A binder for this site on a MoaD/ThiS family protein from Gammaproteobacteria faces a mixed surface. It has to cover hydrophobic side chains without stranding the nearby acidic groups and exposed backbone, which need polar partners or water.

Target sequence: MNLSFEFYGELIPLLAGNERFTLNASPPPATVADALVLLADHWPALQPRLDQCAVVCGSEVLLRSDPVPASGQLALLPPVAGG

Starting binder, a 94-residue miniprotein: SLSDAERKELVYQKYLNLKRAARRVVAELLRRADDNGDDARRRRVLRFKKDFGQLLGKAQRQFDKGDGSPESLARLVDYLVSEFEKFLEKILSD

Folding the sequences together gives this model.
């Protein structure tokens, strides 16, 4: 499964300005939480921020326990209110 | 009873109202920070403007695509409203 992550706000500087990251997961992660573990394994600098992010596919706000969408498209929206 | 298109239009109106409110509030807060020489507040407001603007851009793209249910779009807009309200609470409590 190809996972495609979109990054917003404070996440972008942590990835040297990259707004997207794609990884191929085999086997496919079952849940959003599992997908985020794979992301943090690739980008450890994200780990302290991930728990605070909303995860969205298109307009659909997802729970960590939700299955990974078939599209593999996940947007990470960090808190922007000042944290 | 409202159709899905009509319900999406109501959500879009709420989103547009949020954009207008955010623009007005940010401009006023920057004006006051400048008047008071409050550089720390100015930086916090500018950071919010940039980061919240990126989230508004994502929401705009979802509306432009026209996919998504009225319910999912409403939840996305409600998330944005919540982030704006959190910012106001923090900036006004200083």
């Amino acid at each position: 499964m190809n996972l495609s992550f979109e990054f917003y706000g404070e996440l972008i500087p942590l990835l040297a300005g990259n707004e997207r990251f794609t990884l191929n997961a085999s086997p496919p992660p079952a849940t959003v939480a599992d997908a985020l573990v794979l992301l943090a394994d690739h980008w450890p600098a994200l780990q302290p921020r991930l728990d605070q992010c909303a995860v969205v596919c298109g307009s659909e706000v997802l729970l960590r326990s939700d299955p990974v969408p078939a599209s593999g498209q996940l947007a990470l929206l960090p808190p922007v209110a000042g944290g | 009873s409202l159709s899905d298109a009509e319900r999406k239009e109501l959500v879009y109106q709420k989103y547009l109202n949020l954009k207008r409110a955010a623009r007005r509030v940010v401009a006023e807060l920057l004006r006051r920070a400048d008047d008071n020489g409050d550089d720390a507040r100015r930086r916090r407001v500018l950071r919010f403007k940039k980061d919240f603007g990126q989230l508004l851009g994502k929401a705009q793209r979802q509306f432009d695509k026209g996919d998504g249910s009225p319910e999912s779009l409403a939840r996305l807009v409600d998330y944005l409203v919540s982030e704006f309200e959190k910012f106001l609470e923090k900036i006004l409590s200083d």

Every structure here, and every gain or loss in binding, is a computational estimate rather than a measurement. Each mutant is made from and compared with the parent, the best design so far. Substitutions are always in the binder.

## Positions 58, 83 and 87

Lys58 lies against the target's Tyr8, Val56, Ala75 and Leu77 and hydrogen-bonds to its Gly58 backbone; Glu83 and Phe87 meet target Val80 and Ala81, respectively. Is phenylalanine in place of Lys58, with aspartate in place of both Glu83 and Phe87, an upgrade or a downgrade?

A large predicted downgrade. Both aspartates bond to target backbone and Phe58 keeps the packing, but the Gly58 bond disappears and binder Leu76 leaves target Ser59. No single substitution can be blamed.

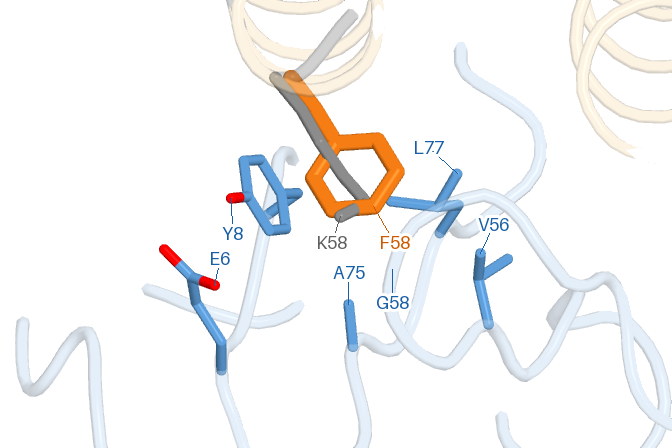
Phenylalanine (orange) in place of Lys58 (gray), with target residues including Tyr8, Val56 and Leu77 in blue. Throughout, dashed lines are the polar contacts of just the one model drawn; the description keeps to bonds found in a majority of the models.

## Lysine at 51

Asp51, on helix 2, rests against target Gly9 and Val80. Lysine in its place: keep, cut or indifferent?

Cut; predicted binding worsens sharply. No reliable bound arrangement emerges, so contacts cannot explain the loss.

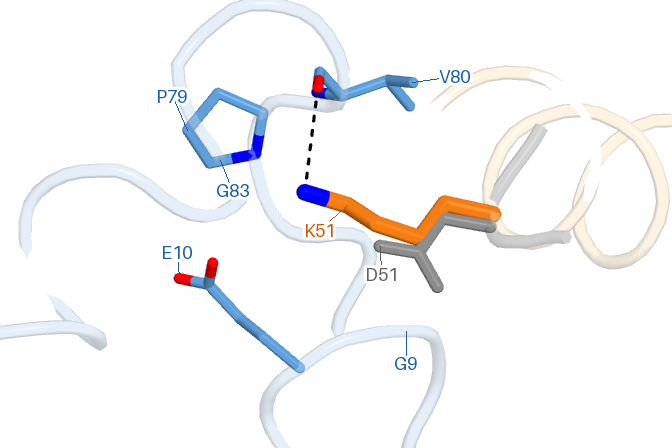
Lysine in place of Asp51, near target Gly9, Glu10 and Val80.

## Leucine at 51

What is the verdict on leucine in place of Asp51, beside the same target Gly9 and Val80?

Unfavorable: weaker predicted binding. Leucine keeps both contacts, and it and binder Arg47 gain packing against target Glu10. Since lysine also loses, this parent may prefer a short or acidic side chain here.

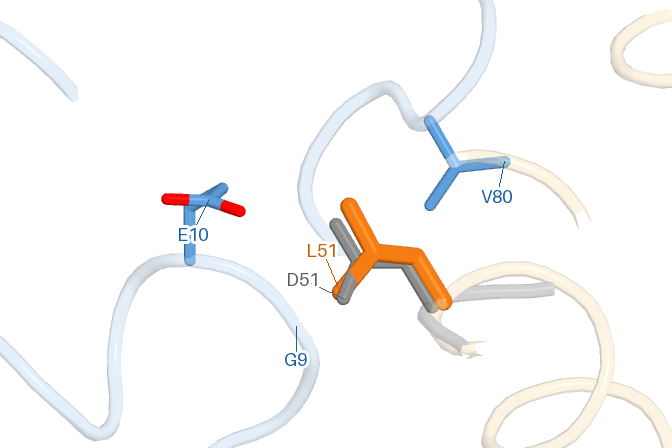
Leucine in place of Asp51, near target Gly9, Glu10 and Val80.

## Glutamine at 73

Leu73, on helix 3, touches Ser59 in a target loop. What happens with glutamine in its place?

Modelled binding gets much weaker. Glutamine only grazes Ser59, and binder Gln62 and Ser72 stop packing against it, suggesting that leucine helps seat its neighbors.

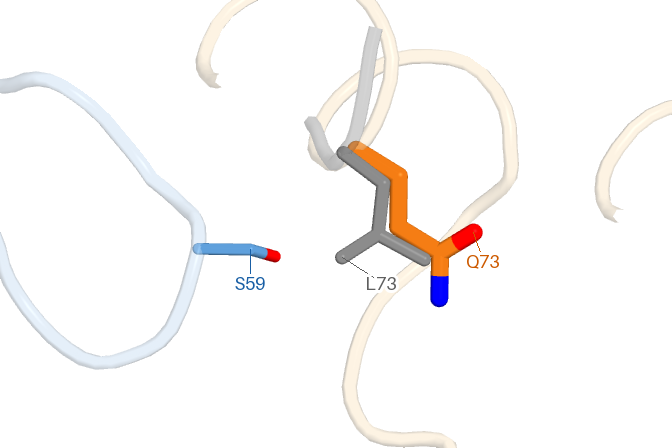
Glutamine in place of Leu73, beside target Ser59.

## Positions 48, 58 and 83

Phe48 and Glu83 contact target Val80, while Lys58 covers the target strands around Tyr8. Are tyrosine in place of Phe48, glycine in place of Lys58 and leucine in place of Glu83 an upgrade or a downgrade?

A steep computed downgrade, with no dependable placement on the target. Glycine may loosen helix 2, and leucine's side chain cannot hydrogen-bond, but their effects are not separated.

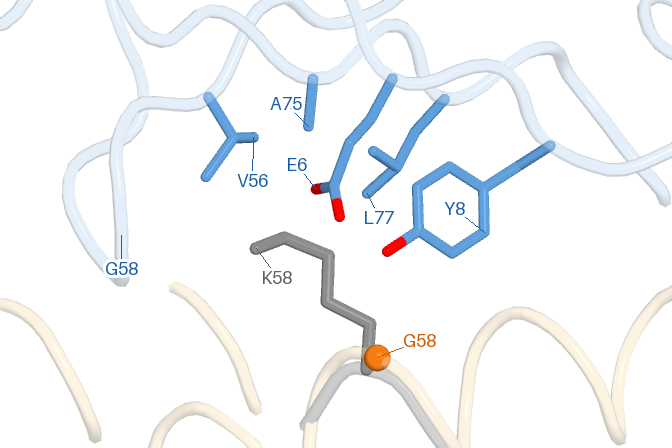
Glycine in place of Lys58, overlaid on the parent's pose near target Tyr8, Val56 and Leu77.

## Alanine at 43

Arg43, on helix 2, has no lasting contact with the target. Alanine in its place: keep, cut or indifferent?

Keep; predicted binding improves, and this mutant becomes the parent. Alanine makes no steady contact either, so the interface offers no explanation. Its preference for helices may help.

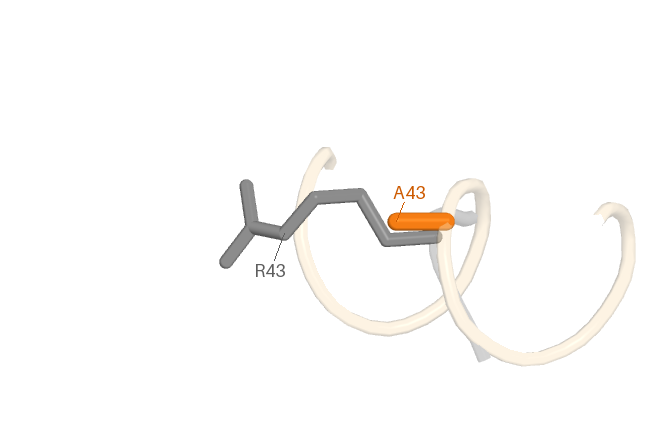
Alanine in place of Arg43, with no target residue close enough to show.

## Histidine at 79

Tyr79, on helix 3, packs against target Ala54 and Leu77 and hydrogen-bonds to the latter's backbone. What is the verdict on histidine in its place?

Unfavorable: far weaker predicted binding. The complex becomes uncertain, perhaps because the smaller, more polar ring cannot match tyrosine's reach and hydrophobic cover.

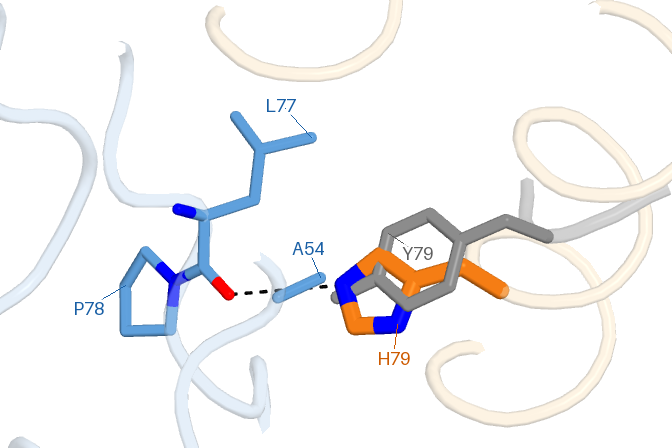
Histidine in place of Tyr79, near target Ala54, Leu77 and Pro78.

## Glutamine at 58

Lys58 spans the target's Tyr8, Val56, Ala75 and Leu77. What happens with glutamine in its place?

Binding is expected to fall steeply. No trustworthy pose results; a polar amide may sit poorly where lysine lays its hydrocarbon stem.

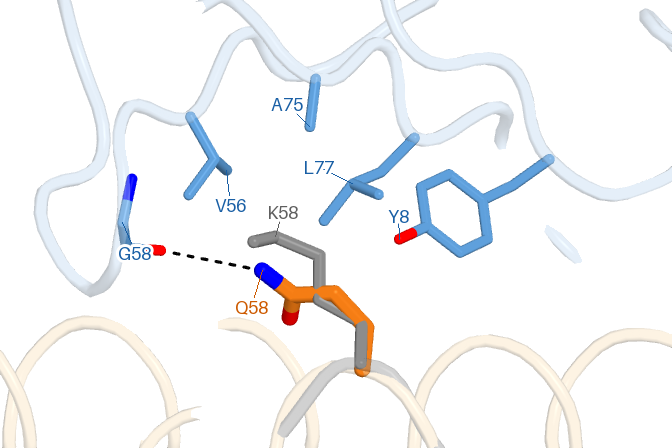
Glutamine in place of Lys58, near target Tyr8, Val56, Ala75 and Leu77.

## Phenylalanine at 73

Is phenylalanine in place of Leu73, which leans on target Ser59, an upgrade or a downgrade?

A large downgrade in the prediction. The ring still meets Ser59, but binder Gln62 loses a hydrogen bond to that residue's backbone. Hydrophobicity alone seems insufficient, and shape probably matters.

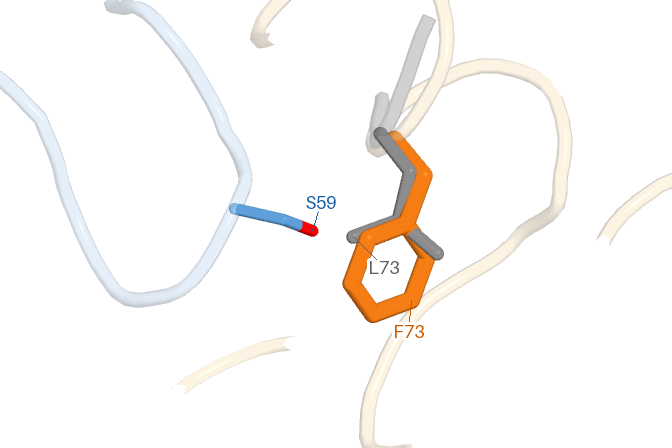
Phenylalanine in place of Leu73, beside target Ser59.

## Positions 61, 73 and 79

Arg61 forms a salt bridge with target Glu6 and a hydrogen bond with target Tyr8. Leu73 meets the target's Ser59, and Tyr79 its Ala54 and Leu77. Isoleucine in place of Arg61, glutamine in place of Leu73 and tryptophan in place of Tyr79: keep, cut or indifferent?

Cut; computed binding is far worse, and the new contacts are uncertain. Gln73 is harmful alone in an earlier parent, so the other two cannot be judged.

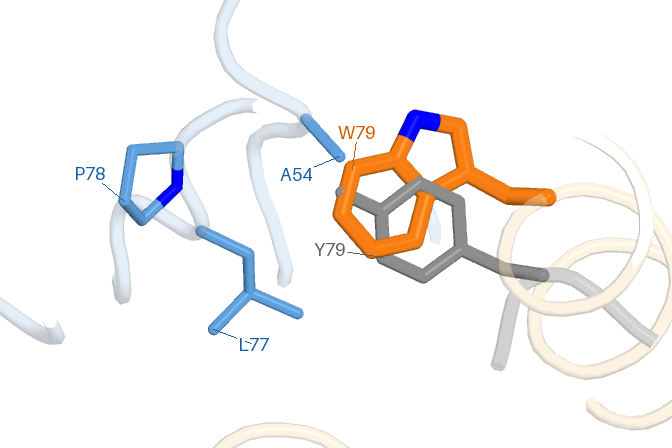
Tryptophan in place of Tyr79, near target Ala54, Leu77 and Pro78.

## Tryptophan at 54

Gln54, on helix 2, hydrogen-bonds to the backbone of target Gly9. What is the verdict on tryptophan in its place?

Strongly unfavorable for predicted binding, with no convincing pose. The bulky ring probably forfeits that bond and may crowd the target backbone.

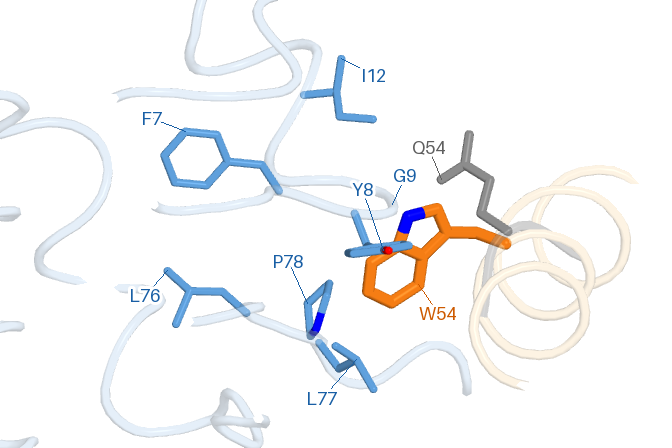
Tryptophan in place of Gln54, overlaid on the parent's pose near target Tyr8, Gly9 and Ile12.

## Positions 72, 73 and 87

Ser72 hydrogen-bonds to target Ser59, Leu73 touches the same residue, and Phe87 meets target Ala81. What happens with aspartate in place of Ser72, proline in place of Leu73 and tyrosine in place of Phe87?

Predicted binding drops greatly, leaving the complex poorly defined. Aspartate may repel target Glu60 and proline may distort helix 3, though neither is tested alone.

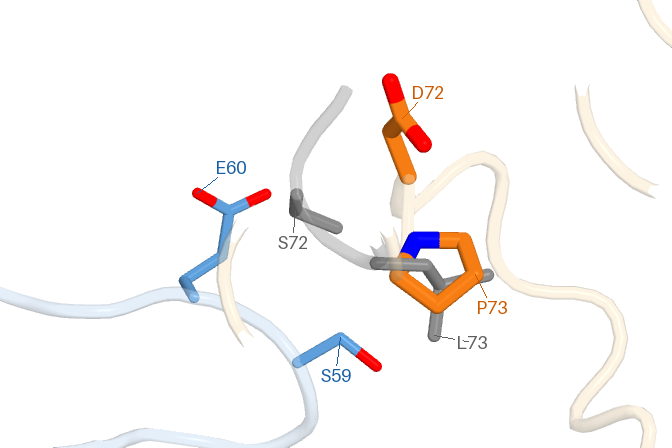
Aspartate and proline in place of Ser72 and Leu73, beside target Ser59 and Glu60.

## Leucine at 58

Lys58 covers the target's hydrophobic strand patch and bonds to its Gly58 backbone. Is leucine in its place an upgrade or a downgrade?

A predicted upgrade, and the new parent. Leucine retains only target Tyr8 and Leu77. Binder Phe52 also leaves target Val80, Arg61 loses its salt bridge, and Gln62 its bond to target backbone. Contacts alone do not explain the gain; leucine may cover the patch without the cost of stripping water from a charge.

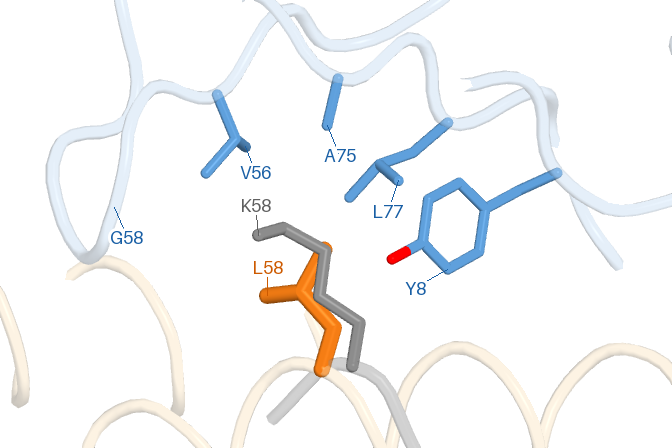
Leucine in place of Lys58, near target Tyr8, Val56 and Leu77.

## Positions 48, 58 and 83 again

Phe48 and Glu83 touch target Val80, and Leu58 touches target Tyr8 and Leu77. Tryptophan in place of Phe48, isoleucine in place of Leu58 and aspartate in place of Glu83: keep, cut or indifferent?

Cut; modelled binding worsens greatly, with no reliable fit. Each substitution preserves chemical class, which suggests that size or branching matters somewhere among them.

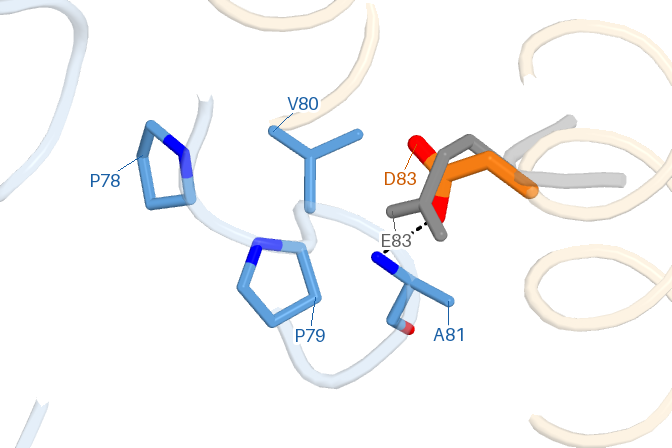
Aspartate in place of Glu83, near target Pro79, Val80 and Ala81.

## Histidine at 73

What is the verdict on histidine in place of Leu73, next to target Ser59?

Unfavorable: much weaker computed binding. Histidine scarcely reaches Ser59, while binder Asp51 and Leu55 lose target Gly9 and Tyr8, respectively. These distant losses hint that position 73 sets how the whole binder sits.

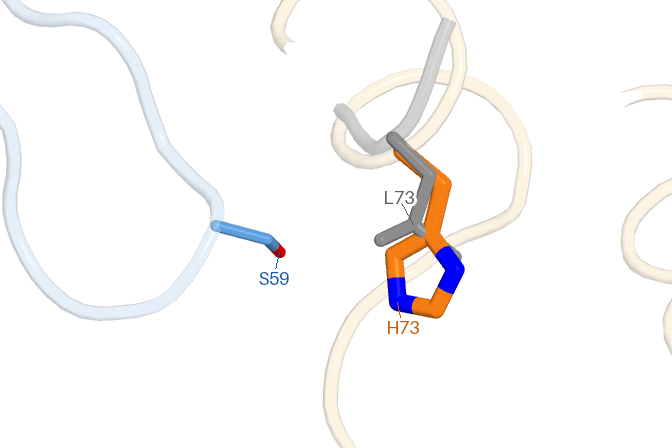
Histidine in place of Leu73, beside target Ser59.

## Positions 51, 75 and 76

Asp51 meets target Gly9 and Val80, Arg75 pairs with target Glu60, and Leu76 touches target Ser59. What happens with leucine in place of Asp51 and tyrosine in place of both Arg75 and Leu76?

Expected binding weakens severely, and the pose is unresolved. Tyrosine cannot replace the salt bridge, a plausible cost, but Leu51 is also unfavorable alone in an earlier parent.

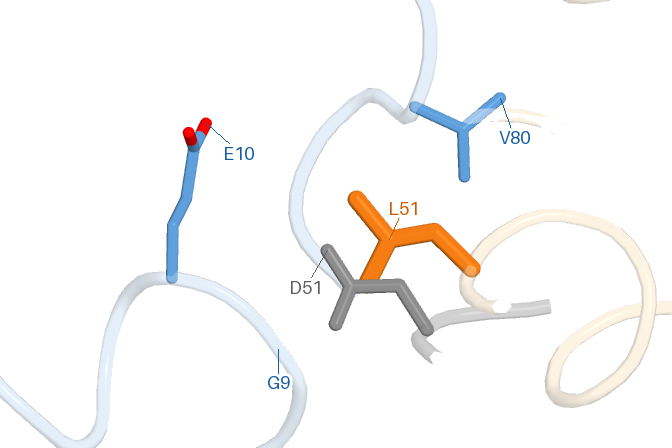
Leucine in place of Asp51, near target Gly9, Glu10 and Val80.

## Positions 55, 62 and 86

Leu55 sits against target Tyr8, Leu77 and Val80, Gln62 meets target Gly58 and Ser59, and Lys86 just brushes target Ala81. Are tyrosine in place of Leu55, glutamate in place of Gln62 and alanine in place of Lys86 an upgrade or a downgrade?

A computed upgrade, and all three pass into the parent. Tyr55 keeps leucine's partners and adds target Pro78, through packing and a backbone hydrogen bond. Glu62 packs as glutamine does, and Ala86 makes no steady contact. Binder Phe52 regains target Val80, while Asp51 loses its packing. Tyrosine's ring and hydroxyl offer a likely explanation, but no mutant isolates them.

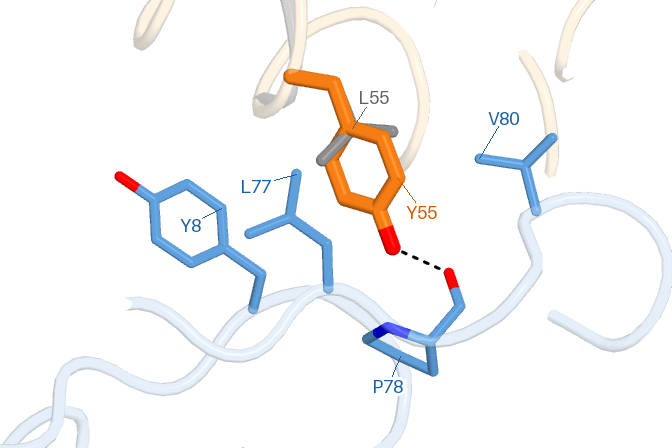
Tyrosine in place of Leu55, near target Tyr8, Leu77, Pro78 and Val80.

## Positions 52, 61 and 62

Phe52 touches target Val80, Arg61 bonds to target Tyr8, and Glu62 meets target Gly58 and Ser59. Leucine in place of Phe52, tyrosine in place of Arg61 and aspartate in place of Glu62: keep, cut or indifferent?

Cut; predicted binding is far weaker, with no dependable geometry. Shorter reach at 52 and 62 or the loss of arginine's bond could contribute.

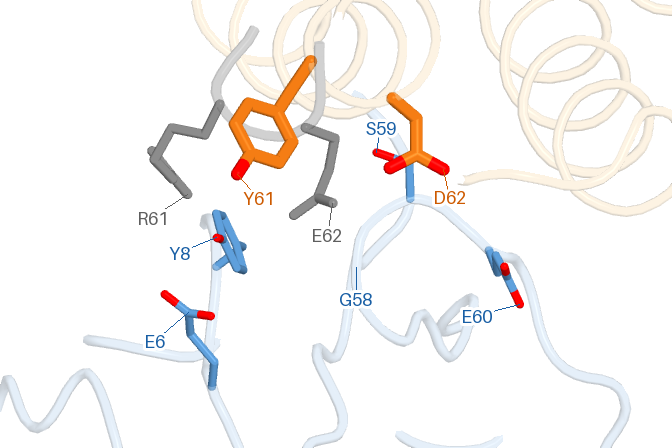
Aspartate and tyrosine in place of Glu62 and Arg61, near target Glu6, Tyr8, Gly58 and Ser59.

## Leucine at 72

Ser72 lies against target Ser59 and Glu60, hydrogen-bonding to the former. What is the verdict on leucine in its place?

Unfavorable: weaker modelled binding. Leucine keeps the packing but loses the hydrogen bond, and binder Arg75 loses its salt bridge to Glu60. A small hydroxyl side chain seems to suit this polar loop.

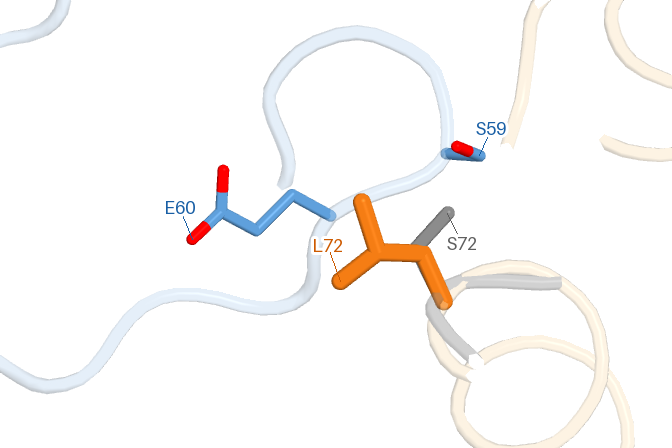
Leucine in place of Ser72, beside target Ser59 and Glu60.

## What the target asks of a binder

The best design carries Ala43, Tyr55, Leu58, Glu62 and Ala86. It has a confidently modelled interface and is predicted to bind far better than the start.

Its sequence: SLSDAERKELVYQKYLNLKRAARRVVAELLRRADDNGDDARRARVLRFKKDFGQYLGLAQREFDKGDGSPESLARLVDYLVSEFEAFLEKILSD

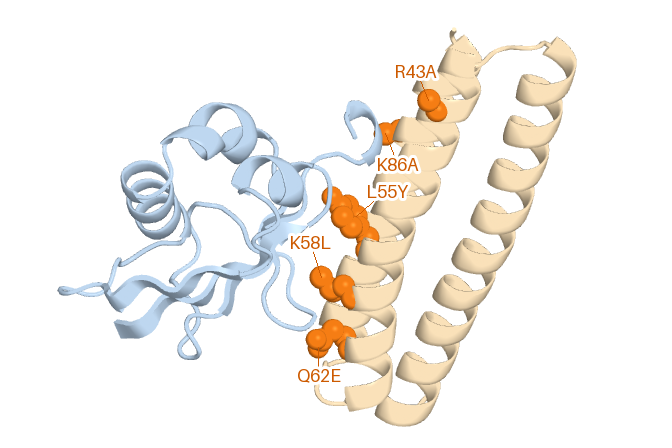
The final complex, with the target pale blue, the binder pale orange and side chains that differ from the start as orange spheres.

The predictions favor a hydrophobic center, with binder Tyr55 and Leu58 over target Tyr8 and Leu77, Tyr79 against target Ala54 and Leu77, and Phe48 and Phe52 on target Val80. At 58, leucine fares better than lysine or glutamine; Tyr55 is supported only alongside Glu62 and Ala86. Away from the contacts, alanine is preferred to arginine at 43.

Around this center, they favor polar partners: binder Gln54 and Glu83 for the backbone of target Gly9 and Val80, Arg61 for target Tyr8, a small Ser72 for target Ser59, and a positive Arg75 for target Glu60. Binder Leu73 and Leu76 back up that loop contact.

They disfavor rings or glutamine at 73, histidine at 79, tryptophan at 54, leucine at 72, and lysine or leucine at 51. Across this site, predicted binding appears to depend more on side-chain shape and polarity than on simply adding contacts.